# Side-chain requirements of a minibinder against a RusA-like resolvase

The target was a RusA-like resolvase, or possibly one domain of it, with the sequence: MDDVMNRRIVFYVPGHAAPQGSKRHVGGGRMIESSERVKPWREDVHAAARRAFGASGFEPFTGPVDVRLDFIMPRPKSAPKTKQIPAVKRPDVDKLARAVLDALTGVAFADDSQVVELHARKQLHFQLPAGPGVGITITEGATDG

The starting design was a helical minibinder of 63 residues: SIKKIREEVEKEFKENGYTDETIEIKMAAFYTKAEEDGAYTEEEFLKKLEEFLKQVEEIRKNR

Predicted complex (target, then binder):
């Protein structure tokens, strides 16, 4: 088969990933909407996606896509220095994914309904040169086969 | 030679038990950091990649 290979893009967005639609208490009995933190985070994801697509020469994908999100969460001081352990604290991985998919809309694809497969994974920072963030892999749907 | 050292880093990560998908993200994170640090020449990038390889090797030896 000598048809066009599926296009694929991988990039990393440094930052403290914020969940979409979460609320949490702050001191003094006050509650803040996680959206205050999620907006600047989405802007960072959006900007990184624009740079990655621009560097690759890719226009937004127009067909189905598979998306993989690898969230790299801050490592607590209690975690072993030489061993990875599961990231079992908030924020919830699905809420993290929602924020990123919103940020990718208009850059990677026109509508997140184009996402036909989503794999989102949360893990603690370990053996990375950059700090916490999210690794993003977007694969155009298979057209050969 | 950049390709050769990159392959050595990926090999070290595989020996640490990471999946290919995880290794790809670790490499993307490295590329992002190198760009942020202004490694614009091939020589500057190669130097950072060699440092990264040493870090990954040292982590494996301490496990």
């Amino acid at each position: 088969m000598d048809d066009v290979m599926n296009r694929r893009i991988v990039f990393y967005v440094p930052g403290h990933a914020a969940p979409q639609g979460s609320k949490r208490h702050v001191g003094g009995g006050r509650m803040i909407e996680s959206s205050e933190r999620v907006k600047p985070w989405r802007e960072d994801v959006h900007a990184a996606a624009r740079r990655a697509f621009g560097a690759s020469g890719f226009e937004p994908f127009t067909g189905p896509v598979d998306v993989r999100l690898d969230f790299i969460m801050p490592r607590p001081k209690s975690a072993p220095k030489t061993k990875q352990i599961p990231a079992v604290k908030r924020p919830d991985v699905d809420k993290l994914a929602r924020a990123v998919l919103d940020a990718l809309t208009g850059v990677a694809f026109a509508d997140d309904s184009q996402v036909v497969e989503l794999h989102a994974r949360k893990q603690l920072h370990f053996q990375l040169p950059a700090g916490p963030g999210v690794g993003i892999t977007i694969t155009e749907g298979a057209t050969d086969g | 030679s950049i390709k050769k050292i990159r392959e050595e880093v990926e090999k070290e990560f595989k020996e640490n038990g990471y999946t290919d998908e995880t290794i790809e993200i670790k490499m993307a994170a490295f590329y992002t950091k190198a760009e942020e640090d202004g490694a614009y020449t091939e020589e500057e990038f190669l130097k950072k990649l060699e440092e990264f390889l040493k870090q990954v090797e040292e982590i494996r030896k301490n496990r």

The site comprised target strand residues R8, V10, Y12, P14, R68, D70 and G135 to T137, together with target loop residues T82 and F126 to A130. All structures and binding outcomes were computed, and none was measured. Each variant was made from, and compared with, the best design so far, termed the parent.

## The binder helices and their loops

The first variant combined F13L in helix 1 with Y18F in the following loop. Neither original residue had assignable contacts, because the starting design could not be placed reliably on the target. Relative to the parent, the pair was predicted to be roughly neutral for binding. Shrinking one hydrophobic side chain and removing a hydroxyl left the placement unresolved, and the parent was retained.

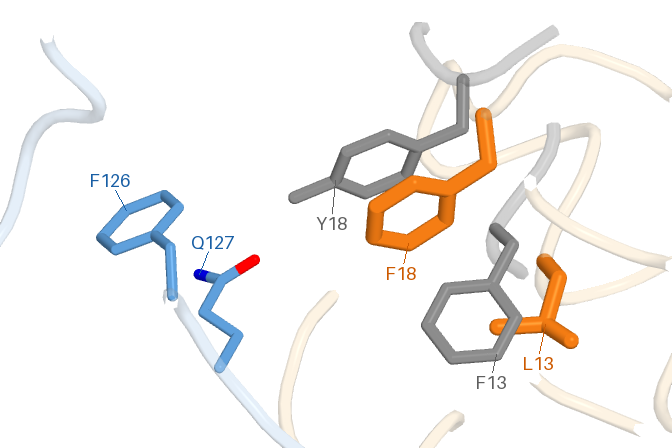
Binder substitutions F13L and Y18F with target F126 and Q127, showing old side chains in gray, new ones in orange and target residues in blue. In every panel, a dashed line is a polar contact in that particular model; the text counts only contacts that most of the models share.

K33Y in helix 2 and N62T in helix 3 replaced two polar residues with no established partners. The model expected binding to fall. The aromatic ring and the β-branched threonine brought no dependable pose, so contacts could not explain the decline.

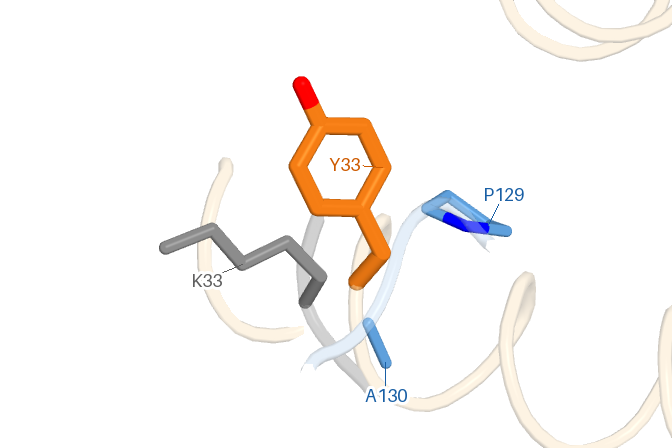
Binder substitution K33Y with target P129 and A130.

E24Q and R63Y removed charges from helix 2 and the C-terminus, where contacts were likewise undefined. Predicted binding deteriorated. This variant also lacked a settled position, and the cost could not be assigned to either charge.

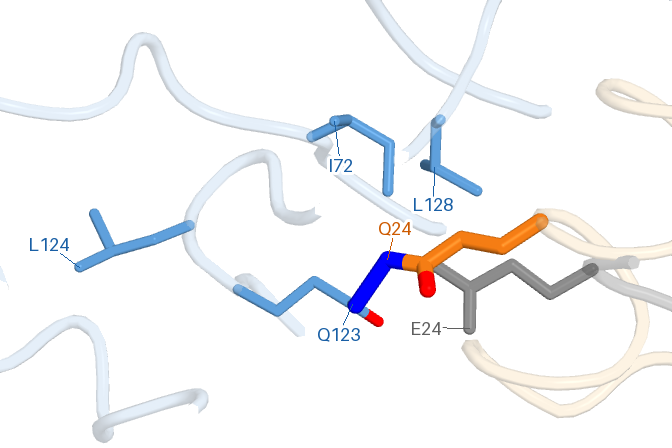
Binder substitution E24Q, with the old binder overlaid on the new pose, and target I72, Q123, L124 and L128.

## The middle of helix 2

T22Q and K26L altered two helix 2 residues whose partners in the parent were unknown. The pair was computed to be about neutral for binding. Contacts could now be read: binder L26 lay against target L128, and binder Q22 grazed target R121. Two leucines make a reasonable hydrophobic match, but no net advantage followed, and neither substitution was kept.

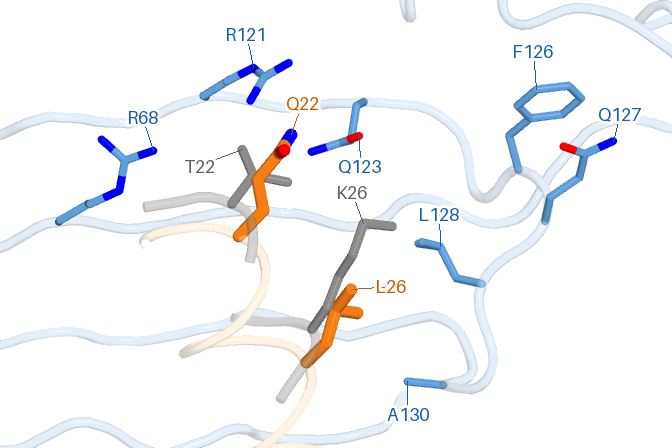
Binder substitutions T22Q and K26L with target residues including R121, F126 and L128.

A28Y and A29M enlarged adjacent alanines, neither with a defined contact. Here the model anticipated weaker binding. No reliable arrangement emerged; the added bulk may have hindered close approach of the helix, although no contacts were available to confirm this.

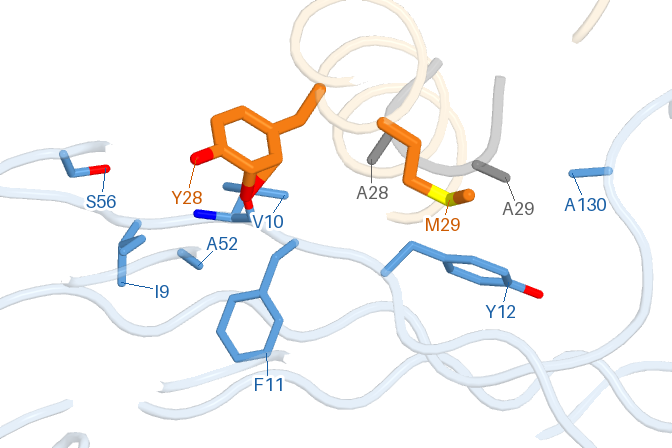
Binder substitutions A28Y and A29M with target residues including V10, Y12 and A130.

A29L was then paired with F52L in helix 3, again at positions without known partners. Modelled binding worsened, and the pose remained uncertain. Both enlargements of binder A29 had thus accompanied a decline, consistent with limited room there, but each came with a second substitution that could have been responsible.

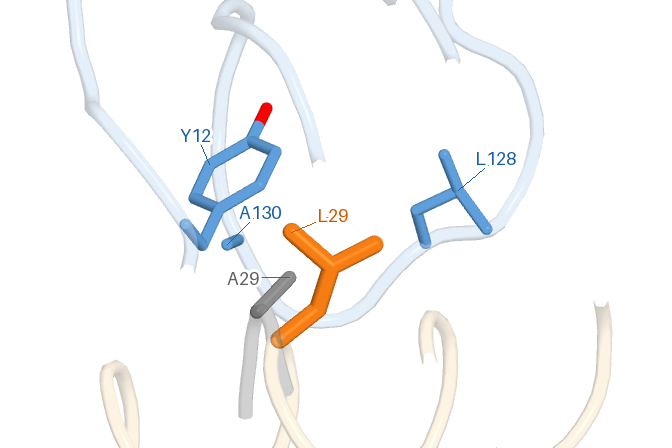
Binder substitution A29L with target Y12, L128 and A130.

I25M and K26Y put a flexible thioether and an aromatic ring in place of residues with unresolved contacts. Their predicted effect on binding was approximately neutral. Binder M25 rested on target Y12, D70, I72 and G135, while binder Y26 met target L128. As with K26L, a less polar residue at position 26 accompanied a definable pose, perhaps by covering the target leucine, yet the parent was not displaced.

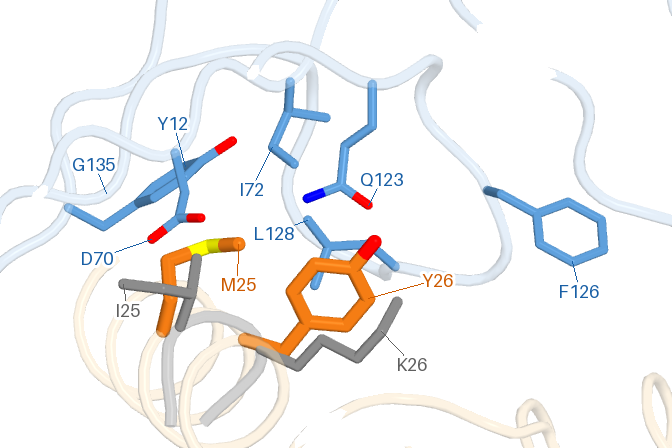
Binder substitutions I25M and K26Y with target residues including Y12, D70, I72, L128 and G135.

## The first turns of helix 2 and flanking positions

E24L and I25V removed a carboxylate and shortened its hydrophobic neighbour, neither of which had been located on the target. The model expected binding to drop. The variant could not be positioned with confidence, leaving the cause open.

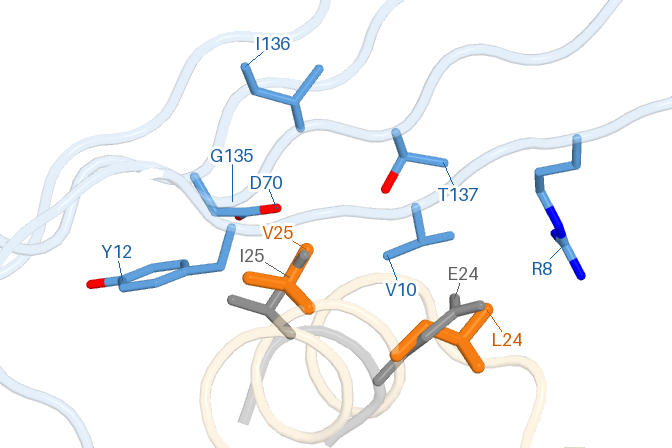
Binder substitutions E24L and I25V with target residues including R8, V10, Y12 and D70.

R6K in helix 1 was combined with Y18F, two conservative changes to residues without assigned contacts. Predicted binding persisted essentially unchanged, and the placement stayed ambiguous. Both variants carrying Y18F had been about neutral, suggesting that the hydroxyl mattered little in this background.

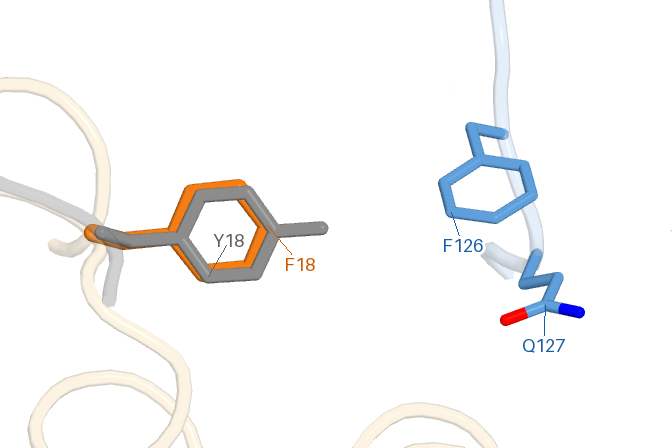
Binder substitution Y18F with target F126 and Q127.

I25E and K33Y made helix 2 more acidic at two positions whose parental contacts were undetermined. The pair was predicted to be detrimental to binding. No trustworthy pose resulted. A carboxylate is costly to bury where a hydrocarbon might otherwise sit, but K33Y had already appeared in an unfavourable variant and could equally have contributed.

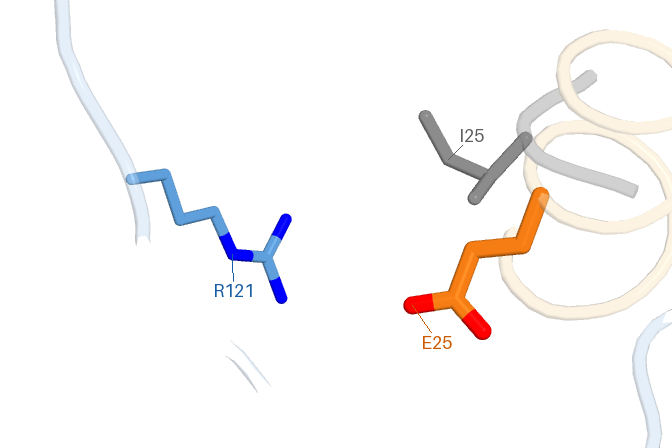
Binder substitution I25E, with the old binder overlaid on the new pose, and target R121.

T22Q returned alongside E24I, with no parental contacts to compare at either position. The model expected binding to decline, and found no settled orientation. Variants replacing binder E24 with glutamine, leucine or isoleucine had now all fared worse, which suggested a role for the carboxylate without isolating it.

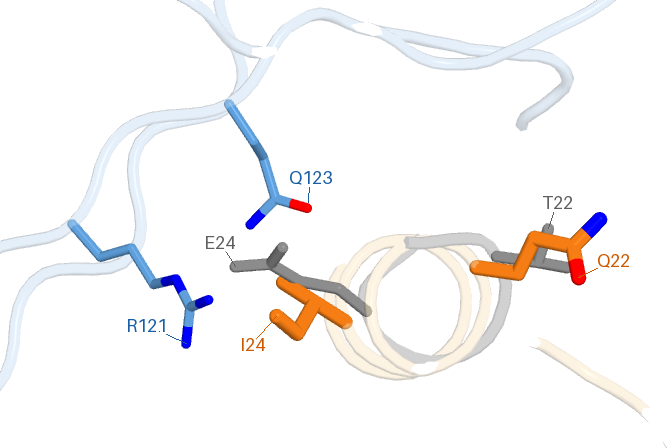
Binder substitutions T22Q and E24I, with the old binder overlaid on the new pose, and target R121 and Q123.

E21H and F30L exchanged an acid early in helix 2 and an aromatic residue further along, both without defined partners. Predicted binding improved greatly, and this variant replaced the starting design as the parent. Binder H21 hydrogen-bonded to target R68 and D70 and lay against the arginine, while binder L30 nestled against target L128 and P129.

An imidazole can both donate and accept hydrogen bonds, which plausibly suited this mixed-charge patch better than a glutamate liable to repel target D70. Leucine may also have fitted the target loop more easily than phenylalanine. The two contributions were not separated.

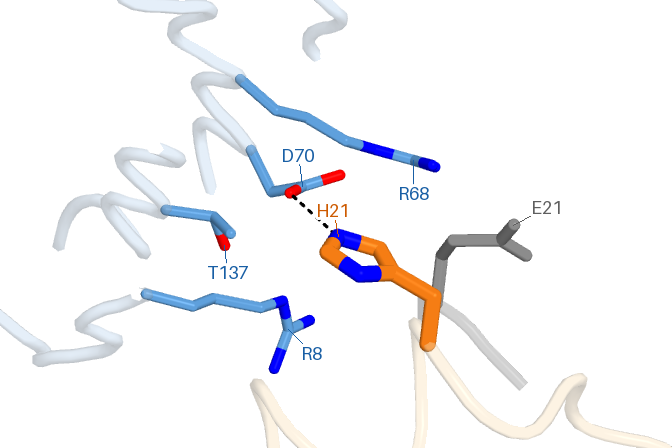
Binder substitution E21H with target R8, R68, D70 and T137.

## Helix 2 between the target strands and loop

K26E and T32S were introduced where binder K26 had touched target L128 and binder T32 had contacted target Y12 and P14. Relative to the new parent, they were predicted to be strongly detrimental to binding and were discarded. The pose shifted: binder E26 contacted target L128 and P129 and hydrogen-bonded to the backbone of target A130, whereas binder S32 only brushed target Y12.

Binder F13 and I25 gained contacts with target P129 and Y12, respectively, and binder Y18 formed a hydrogen bond to the backbone of target Q127. However, binder L30 lost target L128 and P129, and binder K33 lost target A130. The new interactions apparently failed to compensate for disrupted nonpolar packing, whether the charge reversal or the missing methyl group began the shift.

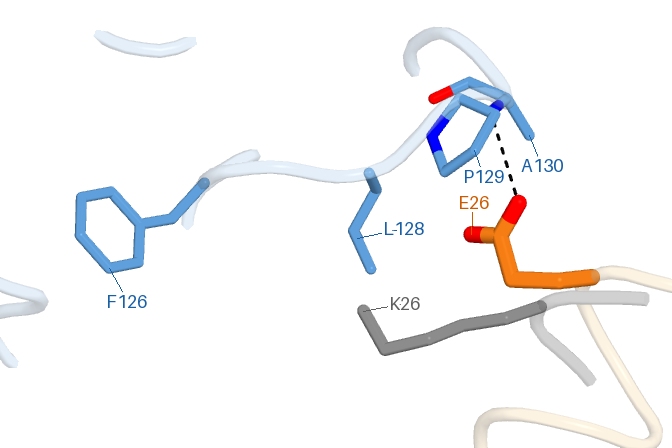
Binder substitution K26E with target F126, L128, P129 and A130.

H21Y and I25L replaced the histidine that bridged target R68 and D70 and the isoleucine that lay over target D70 and G135. The model expected binding to fall sharply, and the defined pose disappeared although binder L30 remained. Tyrosine may have been too long to reproduce the histidine's hydrogen bonds, though altered branching at position 25 could also have spoiled the fit.

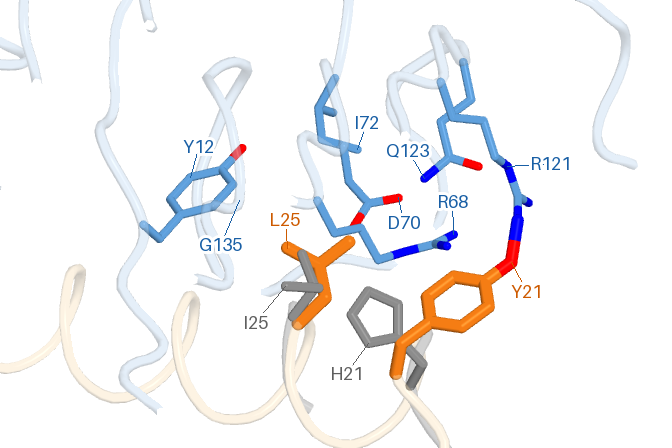
Binder substitutions H21Y and I25L with target residues including Y12, R68, D70 and G135.

H21N and L30F changed the same bridging histidine and the leucine seated on target L128 and P129. Computed binding deteriorated severely, with no reliable placement, and the parent stood. This variant differed from the starting design only by asparagine at position 21, so merely removing that negative charge appeared insufficient. The earlier gain presumably required the imidazole, the leucine at position 30, or both.

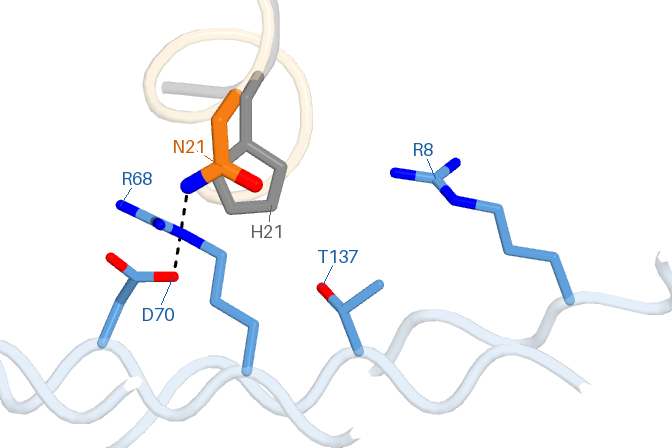
Binder substitution H21N with target R8, R68, D70 and T137.

T32V and I59A altered the threonine against target Y12 and P14 and a helix 3 isoleucine against target Q127. The pair was predicted to be beneficial for binding, and both substitutions were kept. Each new residue retained its predecessor's partners, and binder I25 additionally reached target Y12, as it also had in the unfavourable K26E/T32S variant.

Valine preserves threonine's branched shape while exchanging a hydroxyl for a methyl group, which probably suited the target's tyrosine and proline rings. That reading agreed with the weakened contact made by serine, although the smaller residue at position 59 might instead have let the binder settle more favourably.

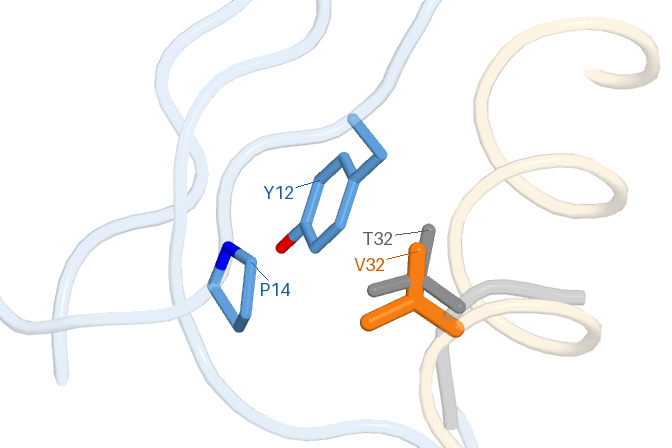
Binder substitution T32V with target Y12 and P14.

## The assembled interface

The best design carried E21H, F30L, T32V and I59A: SIKKIREEVEKEFKENGYTDHTIEIKMAALYVKAEEDGAYTEEEFLKKLEEFLKQVEEARKNR

Its interface was modelled with confidence, and its predicted binding was far better than that of the starting design.

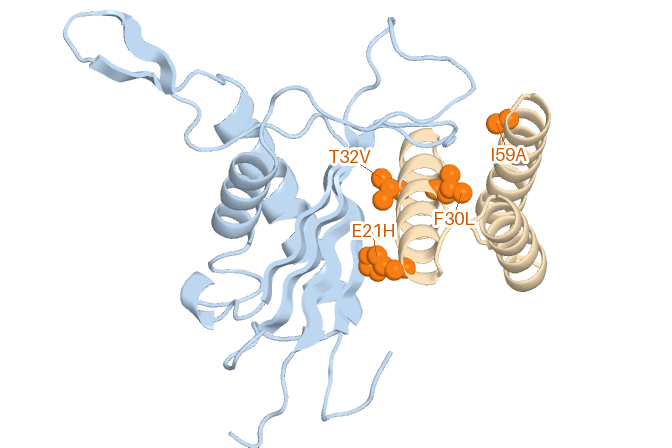
The whole final complex, with the target in pale blue, the binder in pale orange and side chains differing from the start as orange spheres.

Helix 2 carried most of the interface. Against the target strands, the predictions favoured histidine at binder position 21 to bridge target R68 and D70, and glutamate at position 24, which formed a salt bridge with target R8 and touched target V10. Compact nonpolar residues, binder I25, A29 and V32, surrounded target Y12, with the valine extending to target P14.

Against the target loop, the predictions favoured leucine at binder position 30, spanning target L128 and P129. Binder F13 and K26 also covered target L128, binder F52, Q55 and V56 enclosed target P129, and binder K33 met target A130. Binder A59 adjoined target Q127, while binder R63 lay along target F126 and Q127 and hydrogen-bonded to the latter.

Because substitutions came in pairs, each positional preference remained an inference. Within that limit, the predictions argued against tyrosine or asparagine at binder position 21, loss of the acid at 24, an acid at 25 or 26, added bulk at 28 and 29, phenylalanine at 30, serine at 32 and tyrosine at 33. They favoured matched polar groups at the target's charged strand residues, combined with modestly sized hydrophobic side chains around target Y12 and against target L128 and P129.